The binder covers a mixed surface on the ribonuclease P protein component from Termititenax. Aromatic side chains on a target helix lie beside nonpolar ones on its strands, and lysines and arginine form a positively charged flank.

The target sequence is: MLKTLTRQSDFQTVYETGRKQVSRSFVLFYLPHAEFRYAVVASKKTIGNAVHRNRAKRLLRELVRSTAAPLLSGRQAGYLTLVARAAVLKTGLEQMKEELAKCLKNWLSD

The starting design, a three-helix minibinder of 69 residues, is: SQEEEERILKDRFNEFQKLKEKGRAEVEKAKELLKQIKSLLDNYDLSESMYYAFLHMADMIEDWLDENQ

Co-folded model of the target and the binder:
């Protein structure tokens, strides 16, 4: 099972020291770490009501499961946050997988 | 300042954790806490990292409220 980022010091450190990459559908933060943990963020401020927030979060969790976890597990672990942008609800899932894979490849080449 | 922002983040998060332990009896206090965080996001010139940290916490509180309303 994929573990989540729920401790304040952990997610604060990701935002303070992690690498940030902005995509059309989300903002990605990544911090190398011995464990893999993740969070998806879809605040009312950005996304709107609970129905929209729940849909956005399901999409982002699927991106982590289908794309981020396979690319990072087994060799490169770390803390990862996907912050929804408004376009997340208007972007096809396959396009979002491509966006995420591109972001992760940039950071793996470092 | 960054140091003040970090102190506020820690204090507000600790407050949220205590509210969660008490359960649905504290829904109105959780709503007030969320309002304060949203005011910071809208009105205070937060550093970029603290902006995302507060946004993350607001999201957690919104999830909790959705579950306990």
């Amino acid at each position: 099972m994929l573990k989540t980022l729920t401790r304040q010091s952990d997610f604060q450190t990701v935002y303070e020291t992690g690498r940030k990459q902005v995509s059309r559908s989300f903002v990605l933060f990544y911090l190398p770490h011995a464990e893999f943990r993740y969070a998806v963020v879809a605040s009312k401020k950005t996304i709107g009501n609970a129905v929209h927030r729940n849909r956005a979060k399901r999409l982002l969790r699927e991106l982590v499961r289908s794309t981020a976890a396979p690319l990072l597990s087994g060799r490169q672990a770390g803390y990862l946050t996907l912050v929804a942008r408004a376009a997340v609800l208007k972007t096809g899932l396959e396009q979002m997988k491509e966006e995420l894979a591109k972001c992760l490849k940039n950071w793996l080449s470092d | 300042s960054q140091e003040e922002e970090e102190r506020i983040l820690k204090d507000r998060f600790n407050e949220f954790q205590k509210l969660k332990e008490k359960g649905r009896a504290e829904v109105e206090k959780a709503k007030e806490l969320l309002k304060q965080i949203k005011s910071l996001l809208d009105n205070y010139d937060l550093s970029e990292s603290m902006y995302y940290a507060f946004l993350h916490m607001a999201d957690m509180i919104e999830d909790w409220l959705d579950e306990n309303q």

Every structure and binding effect here comes from computation, and none has been measured. In each round, a script makes substitutions in the incumbent, the best binder so far.

## Round 1: Two arginines

The binder bearing E6R and Y52R is predicted to stick far worse than the starting design. On helix 1, R6 turns a repulsion with the target's E16 into a salt bridge. On helix 3, however, Y52 lies against the target's Y15, K20, F29 and V83. Arginine loses V83 and brings positive charge close to K20, which probably outweighs the new bridge.

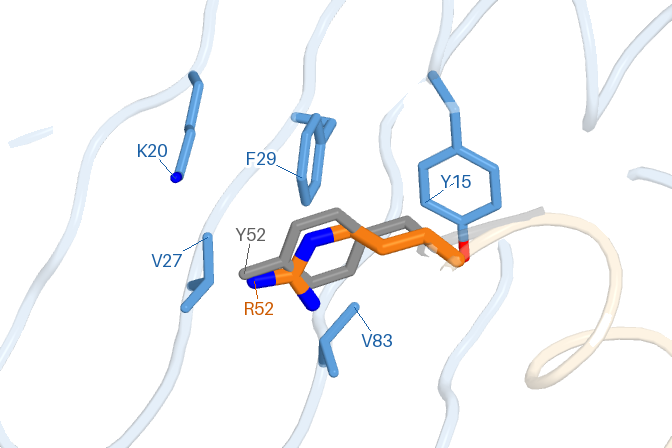
Y52R, with the old side chain in gray, the new one in orange and target residues Y15, K20, V27, F29 and V83 in blue. Throughout, dashed lines are the polar contacts of just the one model drawn; some don't hold up in repeat predictions, and the text doesn't count them.

## Round 2: Early in helix 3

E48F and S49T are expected to lower affinity sharply. F48 trades a salt bridge with the target's K20 for contact with its F29, while T49 adds a hydrogen bond to the target backbone at Y15. The binder's L55 also shifts from target V41 to K45. These exchanges don't clearly explain so large a drop.

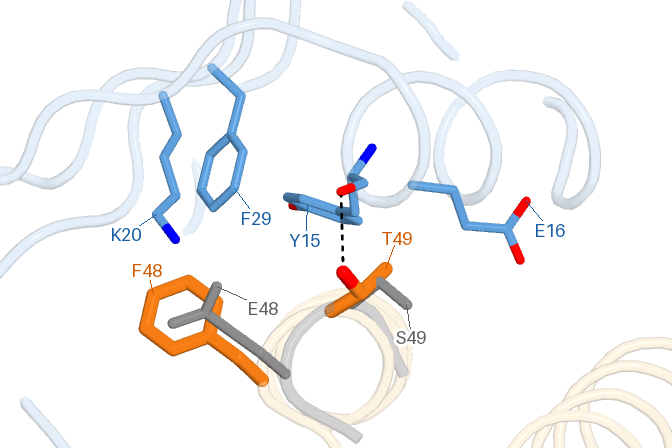
S49T and E48F beside target Y15, E16, K20 and F29.

## Round 3: Across three helices

Computed affinity following F13M, L41I, A53L and M60E turns out much lower. I41 keeps its contact with target K45, and L53 reaches more of the target helix. But M13 and E60 largely give up the target's F11, so a poorer nonpolar cover for that ring is a plausible cause.

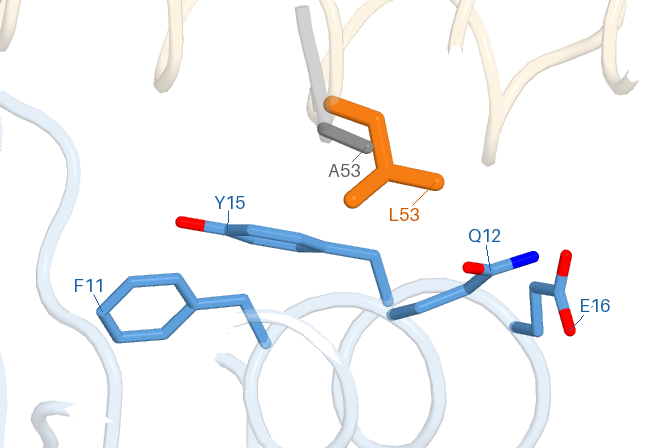
A53L beside target F11, Q12, Y15 and E16.

## Round 4: Positions 9, 53, 55 and 62

With L9R, A53P, L55Y and E62R, the binder is predicted to hold on far less well, and it finds no reliable pose. Chemistry offers suspects: proline tends to disrupt a helix, and R62 puts a positive charge where glutamate pairs with the target's R53.

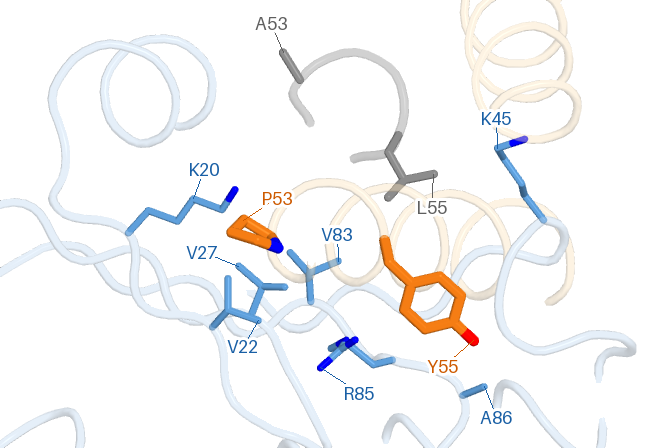
L55Y and A53P, laid onto the earlier pose, with target residues including K20, V27, K45 and V83.

## Round 5: Helices 1 and 2

K10Y and L41A are expected to weaken binding greatly. K10 only grazes the target's Q8, whereas tyrosine rests against both Q8 and Q12. On helix 2, alanine loses the contact that L41 makes with target K45. That loss may matter, though the two effects can't be separated.

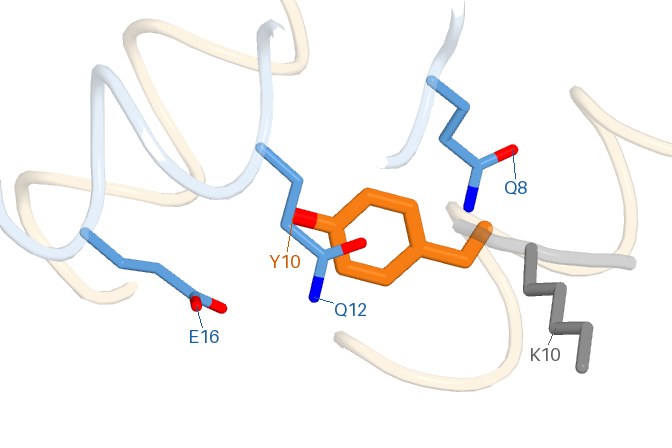
K10Y beside target Q8, Q12 and E16.

## Round 6: Positions 9, 10, 55 and 62

Modelled affinity after L9H, K10R, L55Y and E62H is far lower, with no trustworthy pose to inspect. As in round 4, the binder loses an acid facing the target's R53 and puts a bulky ring where L55 meets target V41 and S43. Either could contribute.

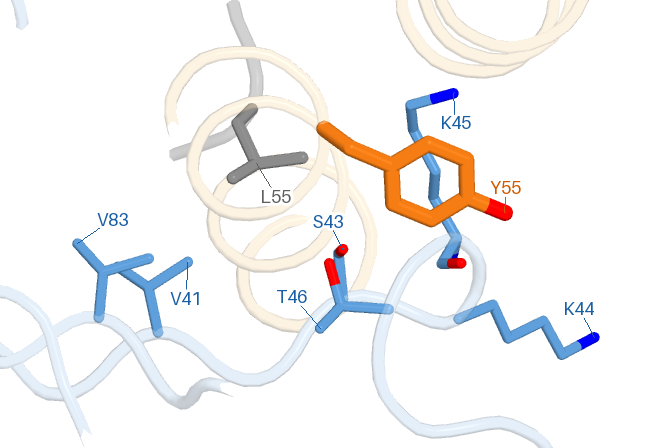
L55Y, laid onto the earlier pose, with target residues including V41, S43, K45 and V83.

## Round 7: Along helix 3

The binder bearing E48T, A53I, D59V and M60Q is predicted to stick better, and it becomes the incumbent. Where A53 touches only the target's F11, isoleucine spans Q12, Y15 and E16. V59 gives up salt bridges to target R53 and K57 and settles against V41, A42 and S43. Q60 swaps target F11 for a hydrogen bond to Q8, and T48 loses the bridge to target K20.

Better packing seems to repay the lost charge pairs, but no single substitution can claim the gain.

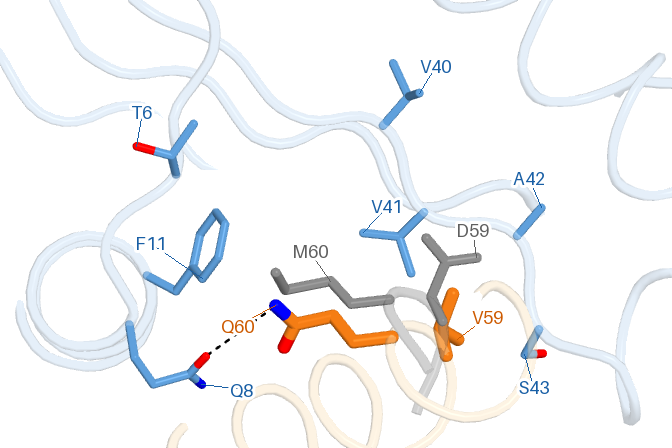
D59V and M60Q with target residues including Q8, F11, V41, A42 and S43.

## Round 8: Positions 55, 60, 62 and 63

L55H, Q60K, E62A and D63E are expected to cut affinity severely, and the pose is uncertain. Alanine cannot reproduce the hydrogen bond from E62 to the target backbone at K44. The set also makes the binder less negative against a basic surface, which may add to the cost.

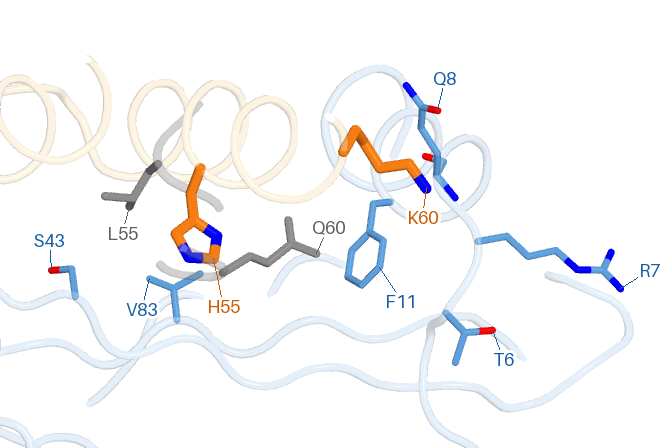
L55H and Q60K with target residues including R7, Q8, F11, S43 and V83.

## Round 9: Positions 59 and 60

Predicted affinity following V59S and Q60M turns out higher, and both carry forward. Serine's small polar side chain hydrogen-bonds to the target backbone at A42, which valine's cannot do, and stays against S43. Methionine, the original residue at 60, trades the bond to target Q8 for renewed contact with F11. Each plausibly suits its partner better.

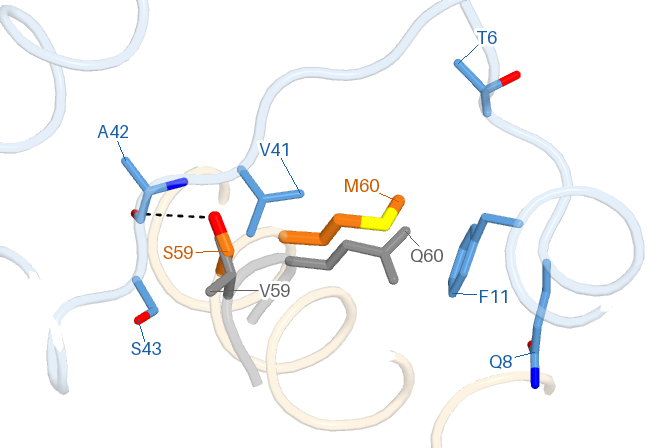
V59S and Q60M with target residues including Q8, F11, A42 and S43.

## Round 10: Late in helix 3

The binder carrying S59L, E62M, D63E and D66Y is predicted to bind far worse than the new incumbent, without a dependable pose. The new side chains at 59 and 62 are ill suited to bonding with the target backbone, and tyrosine cannot replace the salt bridge from D66 to target R53. Too much polar anchoring is probably gone.

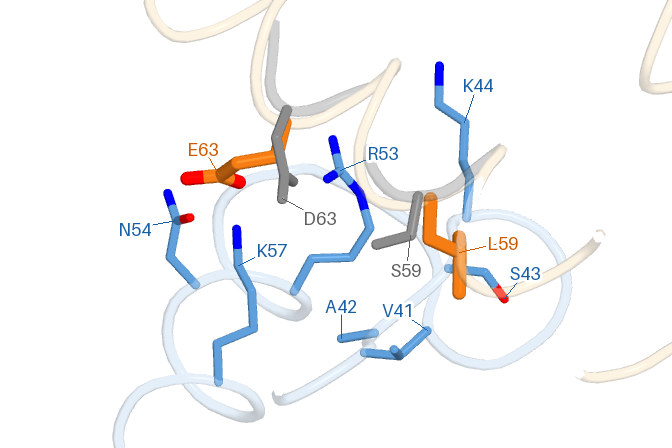
S59L and D63E, laid onto the earlier pose, with target residues including A42, S43, R53 and K57.

## Round 11: Positions 17, 52, 62 and 63

Q17H, Y52M, E62D and D63G are expected to lower affinity steeply. No convincing pose emerges, so only the old contacts offer clues. The incumbent's Y52 nestles among target Y15, K20, V27, F29 and V83, and its D63 pairs with target R53 and K57. This variant removes both the ring and the charge.

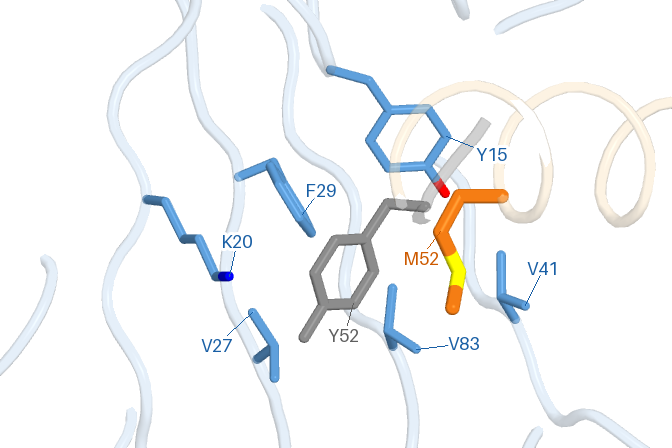
Y52M with target Y15, K20, V27, F29, V41 and V83.

## Round 12: Positions 52 and 56

Computed affinity after Y52L and H56F is much lower, and the binder shifts on the target. L52 touches target F11 and Y15 but leaves the strand residues. F56 finds new neighbours, including target L5, R7 and A39, yet lacks histidine's hydrogen bond to Y15. Nonpolar character alone seems insufficient for this pair.

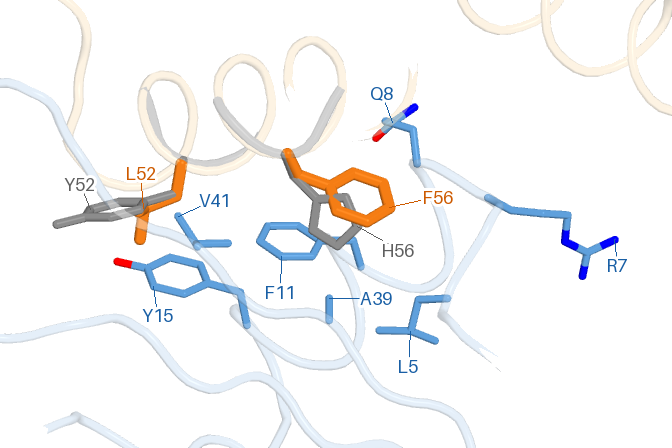
H56F and Y52L, with the old binder laid onto the new pose, near target residues including L5, R7, F11, Y15 and A39.

## Round 13: Positions 13 and 63

With F13R and D63L, the binder is predicted to stick far less well. R13 loses phenylalanine's contacts with target Q8 and F11, while L63 only brushes N54 and K57 on the target and forms no salt bridges. A nonpolar contact and a charged anchor vanish together, and either may be responsible.

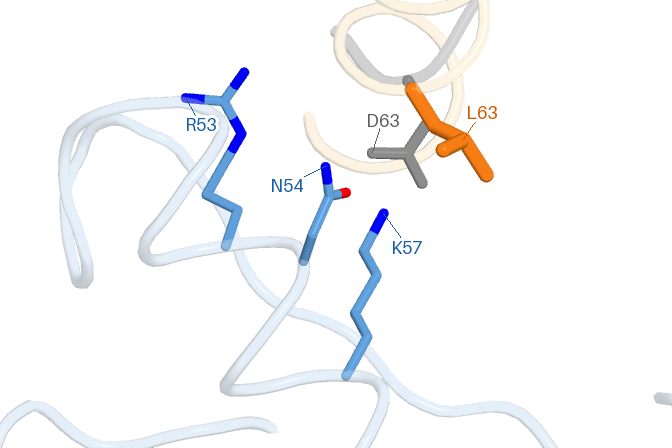
D63L beside target R53, N54 and K57.

## Round 14: Positions 52 and 53

Y52M and I53W are expected to reduce affinity greatly. M52 retains only Y15 and V83 of tyrosine's target partners. W53 leaves target Q12, Y15 and E16 for F11, and the binder's F13 loses its hold on that ring, suggesting that tryptophan crowds it out.

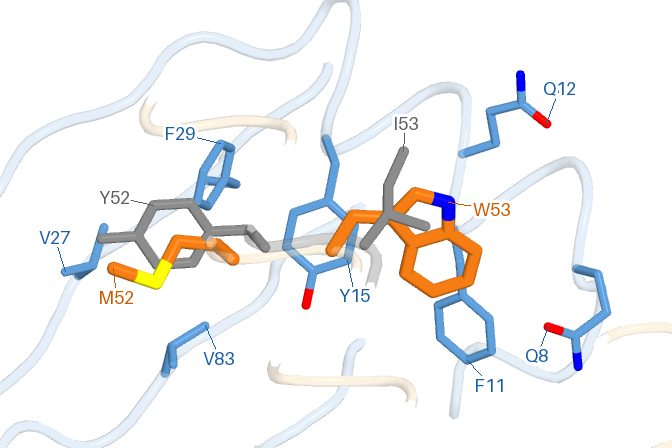
Y52M and I53W with target residues including F11, Q12, Y15, F29 and V83.

## Round 15: Positions 13, 48, 52 and 62

Modelled affinity following F13N, T48G, Y52W and E62D turns out far lower. Tryptophan keeps all of tyrosine's partners, so the visible losses lie elsewhere. N13 lets go of target Q8 and F11, G48 leaves target K20, and D62 misses the backbone hydrogen bond at target K44.

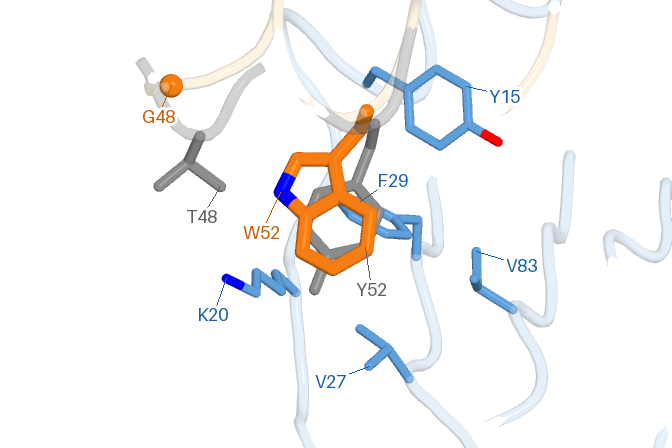
Y52W and T48G with target Y15, K20, V27, F29 and V83.

## Round 16: Positions 52 and 62

The binder bearing Y52F and E62D is predicted to bind much worse than the incumbent. F52 meets the same target residues as tyrosine, and D62 here keeps the bond to target K44 and adds contact with R53. Although the binder's T48 slips off target K20, the contacts don't account for the size of the loss.

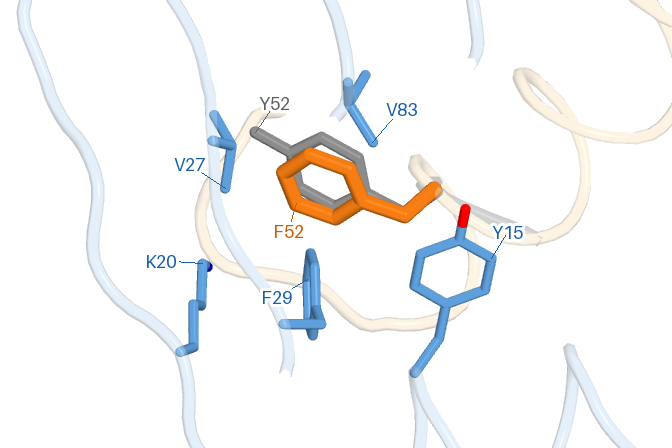
Y52F with target Y15, K20, V27, F29 and V83.

## Round 17: Positions 17 and 59

Q17L and S59D are expected to leave affinity about the same, so the incumbent stays. L17 rests on target Q8, which glutamine only skims. D59 keeps the backbone bond to target A42 and adds salt bridges to R53 and K57. The cost of stripping water from these charges may cancel their attraction.

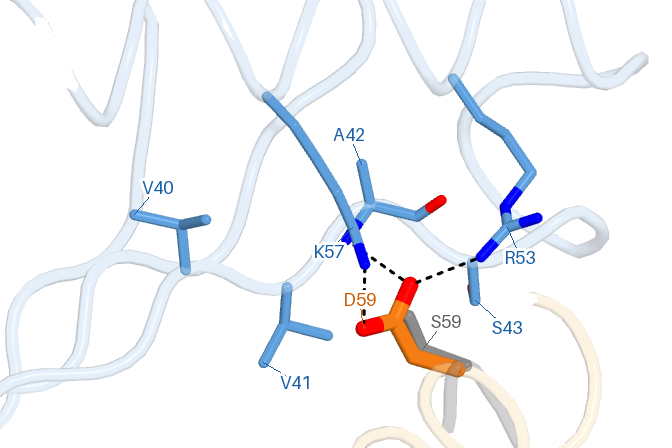
S59D with target V40, V41, A42, S43, R53 and K57.

## Round 18: Positions 15, 28, 38 and 59

Predicted affinity after E15I, E28D, K38G and S59D is far lower. D59 makes much the same contacts as in round 17, positions 15 and 28 have no lasting target contact before or after, and G38 removes a repulsion with target K44. The harm may be indirect: glycine and aspartate could destabilize helix 2, and the binder's K10, N14 and M57 all lose contact with target Q8.

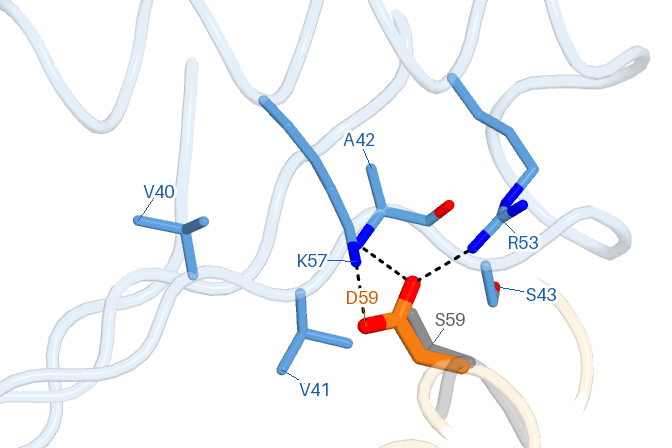
S59D beside target residues including V41, A42, R53 and K57.

## What this target wants

The overall best is the design from round 9: SQEEEERILKDRFNEFQKLKEKGRAEVEKAKELLKQIKSLLDNYDLSTSMYYIFLHMASMIEDWLDENQ

It differs from the start by E48T, A53I and D59S, and is predicted to bind far better, with a confidently modelled interface.

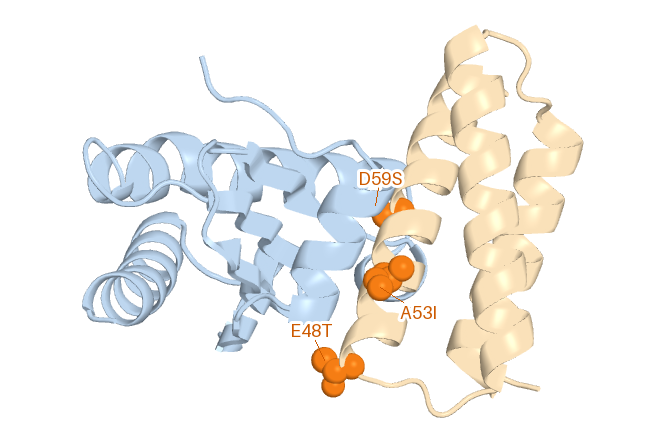
The final complex, with the target in pale blue, the binder in pale orange and side chains that differ from the start as orange spheres.

The predictions favor a binder whose helix 3 carries most of the interface. Its packing face has tyrosine at 52 against the target's Y15 and strands, isoleucine at 53 along the target helix, and histidine at 56 bonded to target Y15. The binder's F13, M57 and M60 cover target F11, while its L41, D42 and L55 meet target K45.

Farther along, the predictions favor polar side chains: serine, or perhaps aspartate, at 59 and glutamate at 62 to bond with the target backbone, then aspartates at 63 and 66 facing the target's basic patch at R53 and K57.

Since substitutions always come in groups, the warnings are inferences. Every variant that replaces Y52, E62, D63 or F13 fares far worse, even when the change is conservative. The predictions also argue against proline or glycine within the helices, and against making the binder more positive where it faces the target's basic flank.